# Minibinder design against a Micrococcales peroxidase-related enzyme

The target is a peroxidase-related enzyme from Micrococcales.

Target sequence: MEVPAEDELTEEQRASFASKASTNSVYFRMLSLTPGVTRARSELDNAIFLPRDGMPKAERELAAAVTSKVNDCIYCASVHARKAAGFSKREEEVDALLAAQLERNADWISADLAPLAEGQDERWSAIVTAAAELSRPRPALGAAHLEALRAQGLDDHEITDLLTASAFFAWANRLMLSLGDPSLPDAA

Starting minibinder: QTLEELKAEFGRKADAYLKENPDVEDPMYALLNLIENFGYEKGLDLPLPIFLEFQKVVEEVIKKNQ

Predicted starting complex, target first:
């Protein structure tokens, strides 16, 4: 597929992004070939990550990072883990998540996701585990995970925020991995 | 460019952003995103320790503009 050049984008394509900086991204320029979908994606991203009510912003970012770790989308995992650290100030916990090693089969799928929760307190362990199990190729989120989240004080709104952030990144990771991660220029 | 020079340059961009967008709903969220865009524009890797150095600048800029 040919990547649209920055100067070839239509007004509709430019308006579809959440940020003008998206025009720098090969990935977003490719998505904008379907500008209606790209606009809806931008609106959903804002609806997931900007609200002040519901699940705390750090924990929504954490859920996105966990899903990205499960799917081996290194760029997405790093970006959202950094935001989780930024909002929470929990550097050691985020470092542990980023450092977690998953043993993967020939299809790059890990049967054991427990390493993602190592080094986390009870609340973040429940969040990480729920996001990870939801993100399996066949989702394995169940009643015990919901009970653990409720035991940590999450209500149904907050649990839904977690699930939507995680599921949104399952969608995003598939597209990022298939169309290529956004590249950064090498430091000269 | 040294890390300190990059942080100073970013701090000027962050300050300008808040002045241009005084009603932004979530200044912290917006400026954390600005770190990512700055890294992209500069071709910088942002490992967590480096990202958090830029976040200290974000916090200073927000405090100065309150």
């Amino acid at each position: 597929m040919e990547v649209p050049a920055e100067d070839e984008l239509t007004e509709e394509q430019r308006a579809s992004f959440a940020s003008k900086a998206s025009t720098n991204s090969v990935y977003f320029r490719m998505l904008s070939l379907t500008p209606g979908v790209t606009r809806a994606r931008s609106e959903l991203d804002n609806a997931i990550f900007l609200p002040r009510d519901g699940m705390p912003k750090a924990e929504r970012e954490l859920a996105a990072a966990v899903t990205s770790k499960v799917n081996d989308c290194i760029y997405c995992a790093s970006v959202h883990a950094r935001k989780a650290a930024g909002f929470s100030k929990r550097e050691e916990e985020v470092d542990a998540l980023l450092a977690a090693q998953l043993e993967r089969n020939a299809d790059w799928i890990s049967a054991d996701l427990a390493p993602l929760a190592e080094g986390q307190d009870e609340r973040w362990s429940a969040i990480v585990t729920a996001a990870a199990e939801l993100s399996r190729p066949r989702p394995a989120l169940g009643a015990a995970h919901l009970e653990a989240l409720r035991a940590q004080g999450l209500d149904d709104h907050e649990i839904t925020d977690l699930l939507t952030a995680s599921a949104f990144f399952a969608w995003a990771n598939r597209l990022m991995l298939s169309l290529g991660d956004p590249s950064l220029p090498d430091a000269a | 460019q040294t890390l300190e020079e990059l942080k100073a340059e970013f701090g000027r961009k962050a300050d300008a952003y808040l002045k241009e967008n005084p009603d932004v709903e979530d200044p912290m969220y917006a400026l954390l995103n600005l770190i990512e865009n700055f890294g992209y524009e500069k071709g910088l890797d942002l490992p967590l320790p480096i990202f958090l150095e830029f976040q200290k600048v974000v916090e200073e800029v927000i405090k100065k503009n309150q």

Every structure and binding outcome here comes from computation rather than experiment.

## Helix 2 and the loop before it

In trial 1, with the starting design as the parent, Y29F lowers predicted affinity. The binder's Tyr29, in helix 2, rests against target Phe49, Leu50 and Phe87, but with phenylalanine the complex cannot be modelled reliably. Only the hydroxyl is removed, and these packing contacts do not explain why it matters.

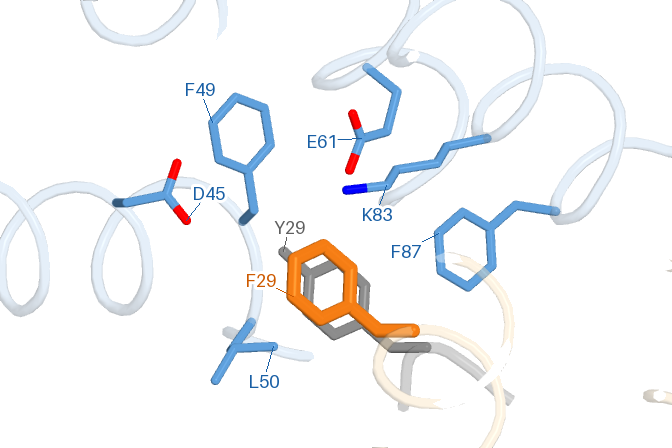
Y29F near target Phe49, Leu50 and Phe87, with the old side chain gray, the new one orange and target residues blue. These views use one predicted model apiece and draw its polar contacts as dashes; a bond that most other predictions lack is treated as absent in the text.

In trial 2, D26Y lowers predicted binding. The binder's loop residue Asp26 forms a salt bridge with target Lys57, which a bulky, neutral tyrosine cannot reproduce. Losing that charge pair may be why the variant finds no dependable placement.

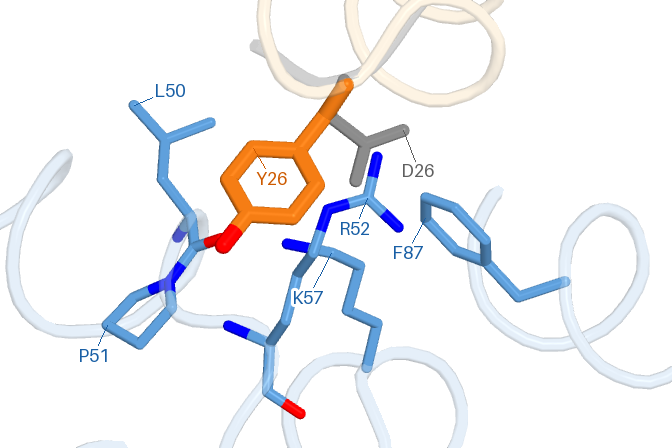
D26Y laid onto the parent's pose, near target Arg52 and Lys57.

What E25L does in trial 3 is strengthen predicted binding greatly. The binder's Glu25, in the same loop, only grazes target Leu50 and Arg52. Leucine settles against Leu50, and binder Tyr29 gains contact with target Lys83. A nonpolar partner probably suits Leu50 better than a carboxylate does. E25L is carried forward.

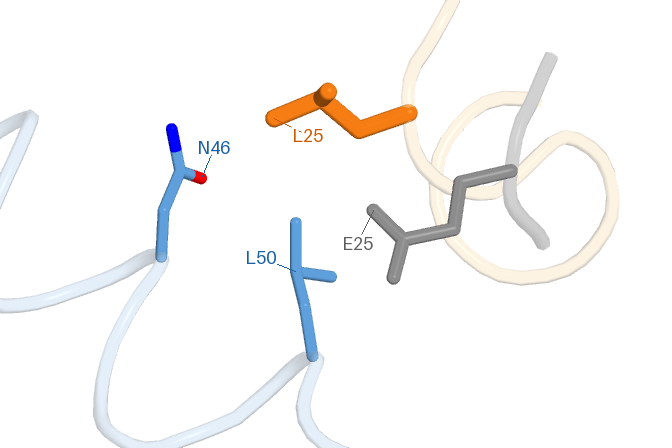
E25L beside target Asn46 and Leu50.

In trial 4, E36K is predicted to reduce affinity sharply from the new parent's level. The binder's Glu36, in helix 2, lies against target Val79 and pairs with target Arg82. Lysine likely turns that attraction into repulsion, and no reliable complex emerges.

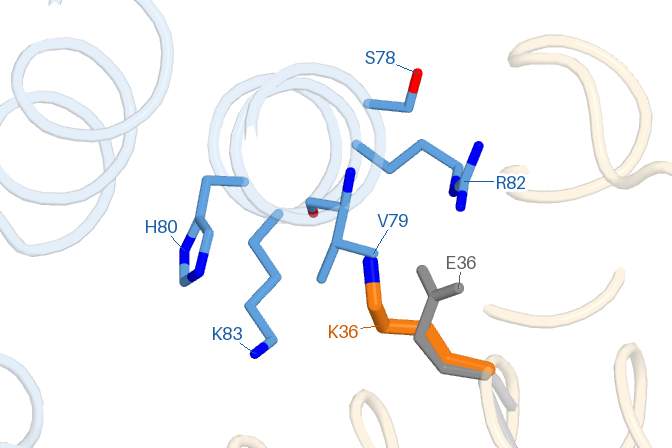
E36K laid onto the parent's pose, near target Val79, Arg82 and Lys83.

Trial 5, N33Y, gives a much worse predicted binder. Asn33, on the binder's helix 2, hydrogen-bonds to target Lys83, whereas the tyrosine variant's position is uncertain. The ring may be too large for a site served by a compact amide.

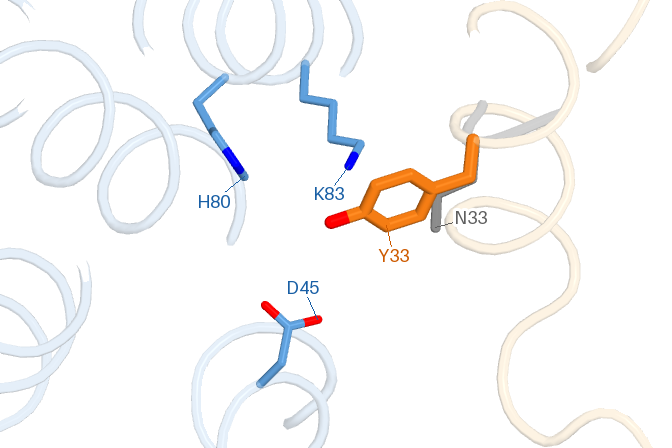
N33Y laid onto the parent's pose, near target His80 and Lys83.

Judged against the parent, L25T in trial 6 diminishes predicted binding. Threonine gives up the leucine's contact with target Leu50 and merely brushes target Arg52, while binder Tyr29 loses target Lys83. This undoes the gains of trial 3, suggesting that the position needs nonpolar reach.

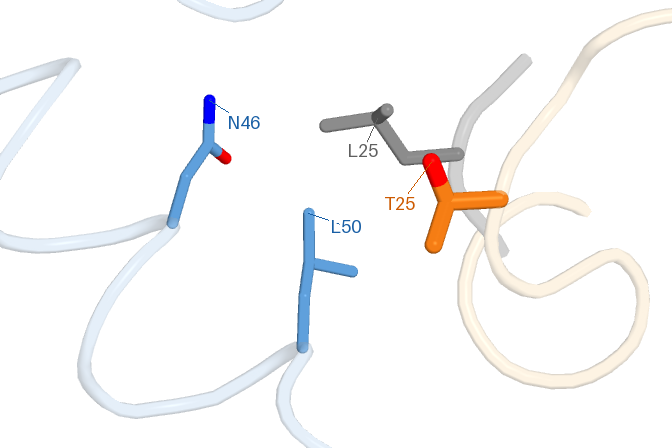
L25T beside target Asn46 and Leu50.

In trial 7, M28E raises predicted affinity above the parent's. The binder's Met28, in helix 2, leans on target Phe87. Glutamate makes only glancing contact with Phe87 and target Arg52, but binder Tyr29 now reaches target Glu61. The benefit may come from this adjusted fit or from the acid's proximity to Arg52, though no salt bridge appears. M28E joins the parent.

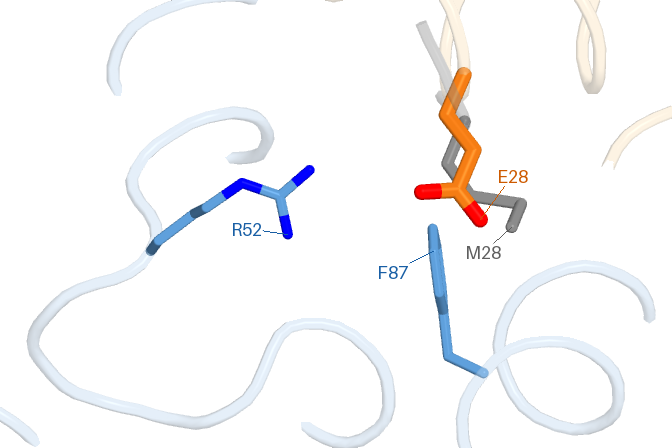
M28E with target Arg52 and Phe87.

In trial 8, L32M raises predicted binding substantially. The binder's Leu32, in helix 2, contacts target Phe87, and methionine extends that contact to Lys83 and Gly86. In helix 3, binder Leu52 gains target Ala85, while binder Gln55 loses its hydrogen bond to the Gly86 backbone. The flexible, unbranched side chain seems to fit this surface well enough to outweigh that loss. L32M is kept.

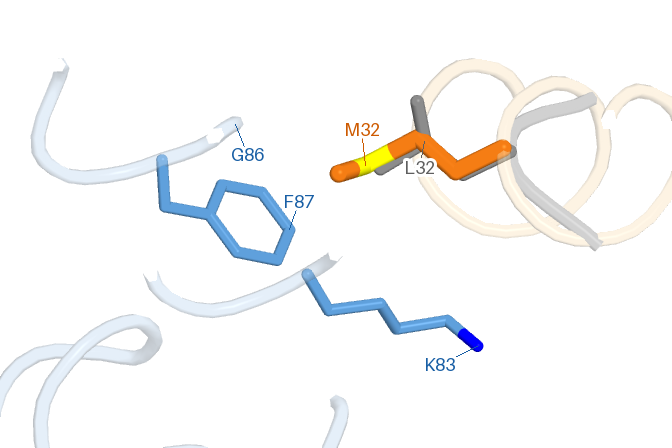
L32M with target Lys83, Gly86 and Phe87.

What E28D does in trial 9 is weaken predicted binding severely. Like the glutamate, aspartate scarcely meets target Phe87. However, binder Tyr29 loses both its packing against target Glu61 and the hydrogen bond it makes there in the current parent. Negative charge alone is therefore not enough, and the longer side chains at binder position 28 may better support the neighboring tyrosine.

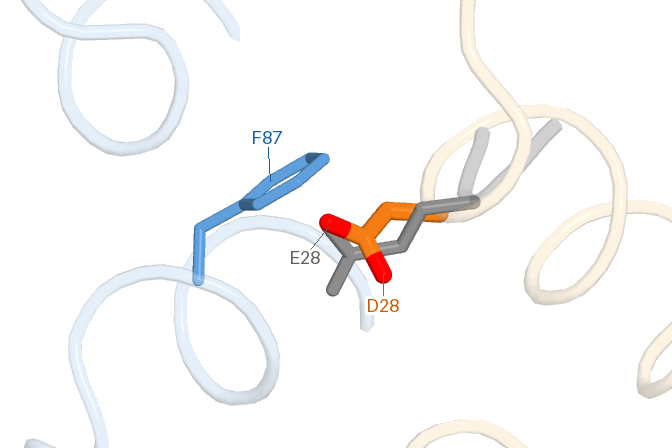
E28D beside target Phe87.

## Helix 3 and the surface around target Gly86

In trial 10, L52I is predicted to reduce affinity. The binder's Leu52, in helix 3, touches target Ala85 and Glu91. Isoleucine keeps only Glu91, although binder Leu25 picks up target Asn46. Branching closer to the backbone probably fits this spot less well.

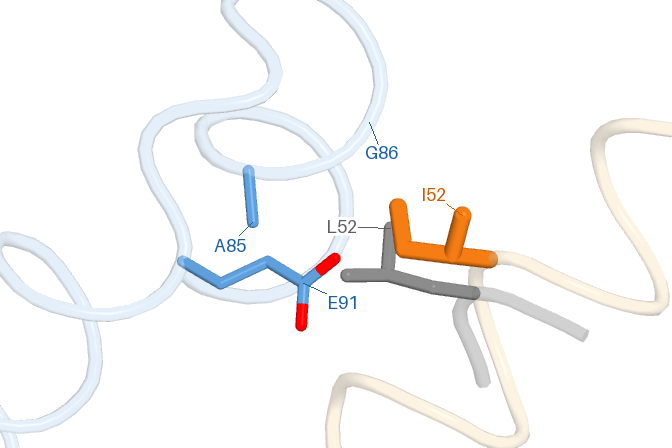
L52I with target Ala85, Gly86 and Glu91.

Trial 11, M32R, gives a far worse predicted binder. The methionine spans target Lys83, Gly86 and Phe87, while the arginine variant has no trustworthy bound model. Placing a positive charge on a largely nonpolar patch beside Lys83 is a plausible cause.

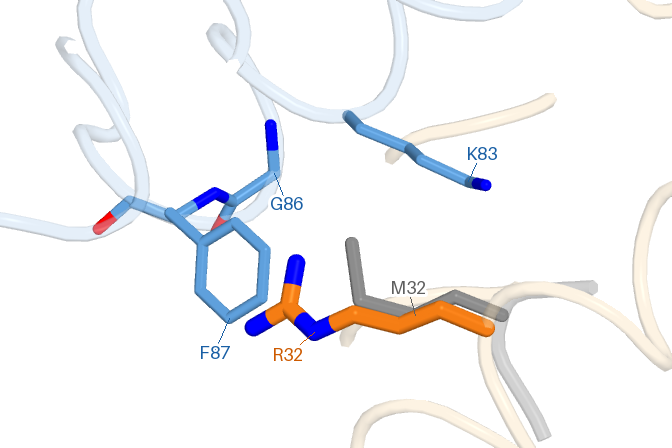
M32R with target Lys83, Gly86 and Phe87.

Judged against the parent, E59D in trial 12 confers essentially no change in predicted binding. At this helix 3 position, both acids form a salt bridge with target Lys89, whose flexible side chain may accommodate either length. Binder Glu28 also sits closer against target Phe87, without evident benefit. The parent keeps Glu59.

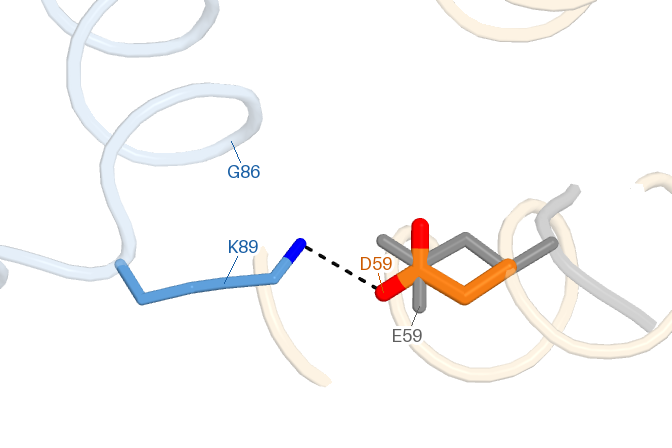
E59D with target Gly86 and Lys89.

## The far end of helix 2

In trial 13, E36A lowers predicted affinity relative to the parent. Alanine makes no lasting contact in place of the glutamate's hold on target Val79 and Arg82, and binder Leu46 loses its packing against Arg82. A new hydrogen bond from binder Tyr29 to target Lys83 apparently cannot compensate.

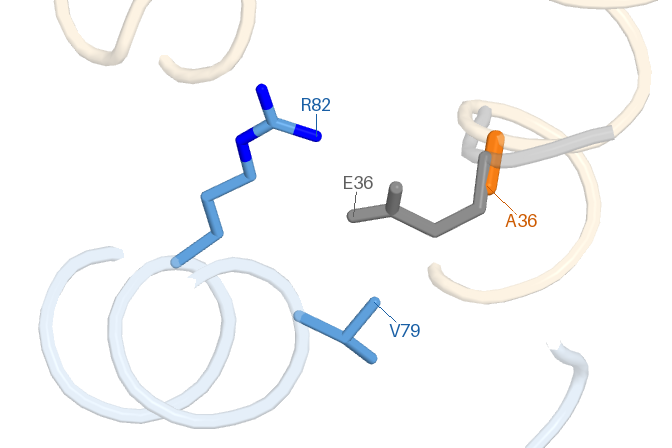
E36A with target Val79 and Arg82.

In trial 14, N37H keeps predicted binding about steady. The binder's Asn37 sits against target Ala21 and hydrogen-bonds to target Asn24. Histidine, which also donates and accepts hydrogen bonds, does the same. Binder Tyr40 adds contact with target Leu184 to little effect, and Asn37 stays.

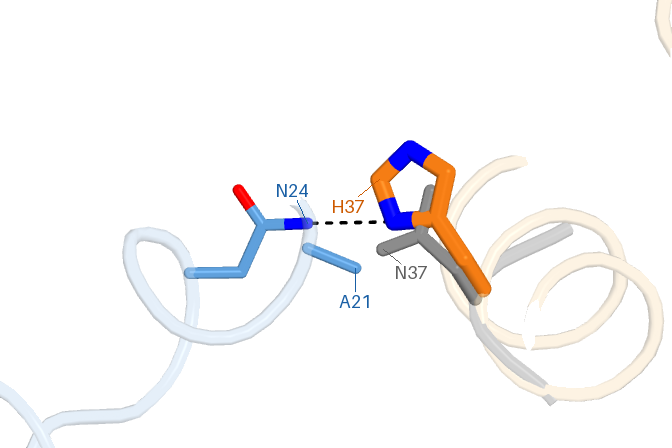
N37H with target Ala21 and Asn24.

What E36D does in trial 15 is weaken predicted binding markedly. Aspartate keeps the salt bridge to target Arg82 but no longer reaches Val79. Binder Leu46 and Leu48 also lose packing against target Arg82 and Asp95, respectively. Since alanine costs less, the shorter acid may maintain its bridge at the expense of the surrounding fit.

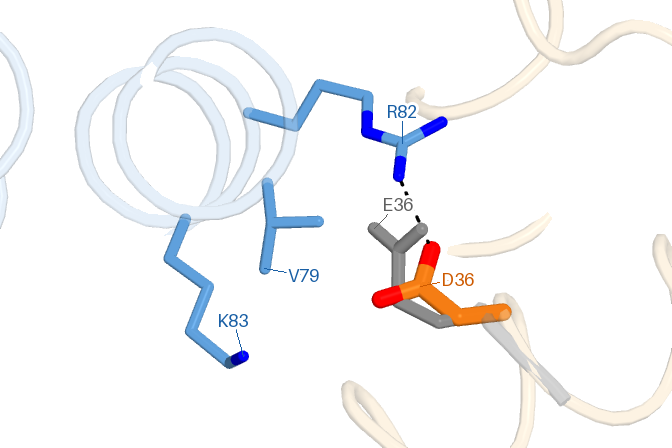
E36D with target Val79, Arg82 and Lys83.

In trial 16, E41D is predicted to reduce affinity greatly. The binder's Glu41 only skims target Asn24, yet the aspartate variant cannot be placed reliably. So faint a contact does not explain the loss, though aspartate's poorer helix-forming tendency could contribute.

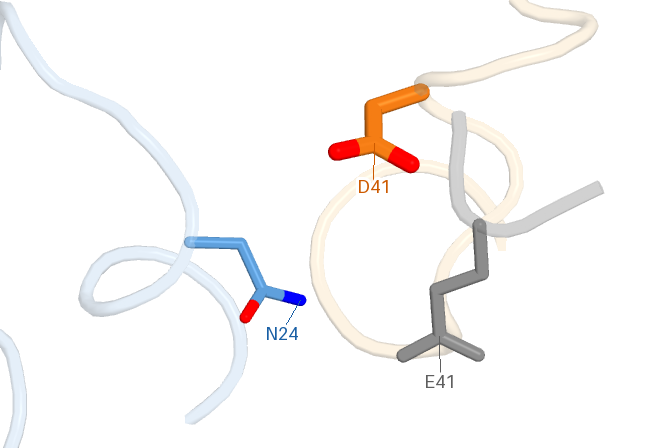
E41D laid onto the parent's pose, near target Asn24.

## The resulting design

The best design carries E25L+M28E+L32M. It is predicted to bind far better than the starting design, and its interface is modelled with confidence.

Best design: QTLEELKAEFGRKADAYLKENPDVLDPEYALMNLIENFGYEKGLDLPLPIFLEFQKVVEEVIKKNQ

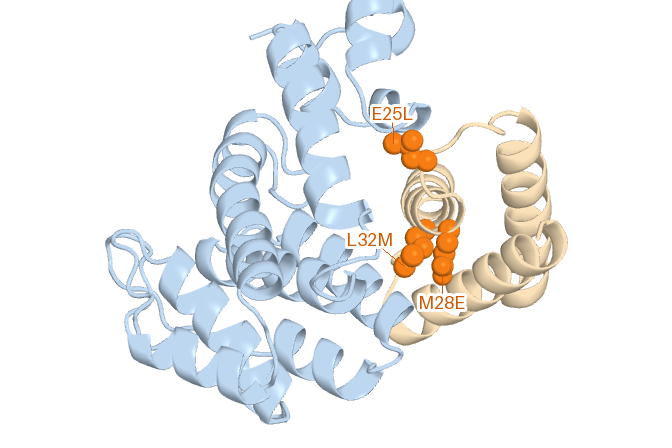
The whole final complex, target in pale blue and binder in pale orange, with the side chains changed by E25L+M28E+L32M as orange spheres.

## What this target wants from a binder

The predictions favor well-fitted hydrophobic side chains along the target's Phe49, Leu50, Ala85, Gly86 and Phe87. On the binder, that means Leu25 against Leu50, methionine at 32 and leucine rather than isoleucine at 52. Binder Tyr29 lies across Phe49, Leu50 and Phe87 and does better with its hydroxyl, which bonds to target Glu61 in the best design. Glutamate is the preferred neighbor at binder position 28, despite little direct contact.

They also favor polar partners for the target's basic residues: binder Asp26 for Arg52 and Lys57, Asn33 for Lys83, Glu36 for Arg82, and either acid at 59 for Lys89. Binder position 37 accepts asparagine or histidine opposite target Asn24. Binder Tyr40, Leu46, Leu48, Phe51 and Gln55 also line the interface, but their preferences are untested.

The changes to avoid in the binder, on these predictions, are positive charge at 32 or 36, tyrosine at 26 or 33, small side chains such as threonine at 25 or alanine at 36, and shortening glutamate to aspartate at 28, 36 or 41.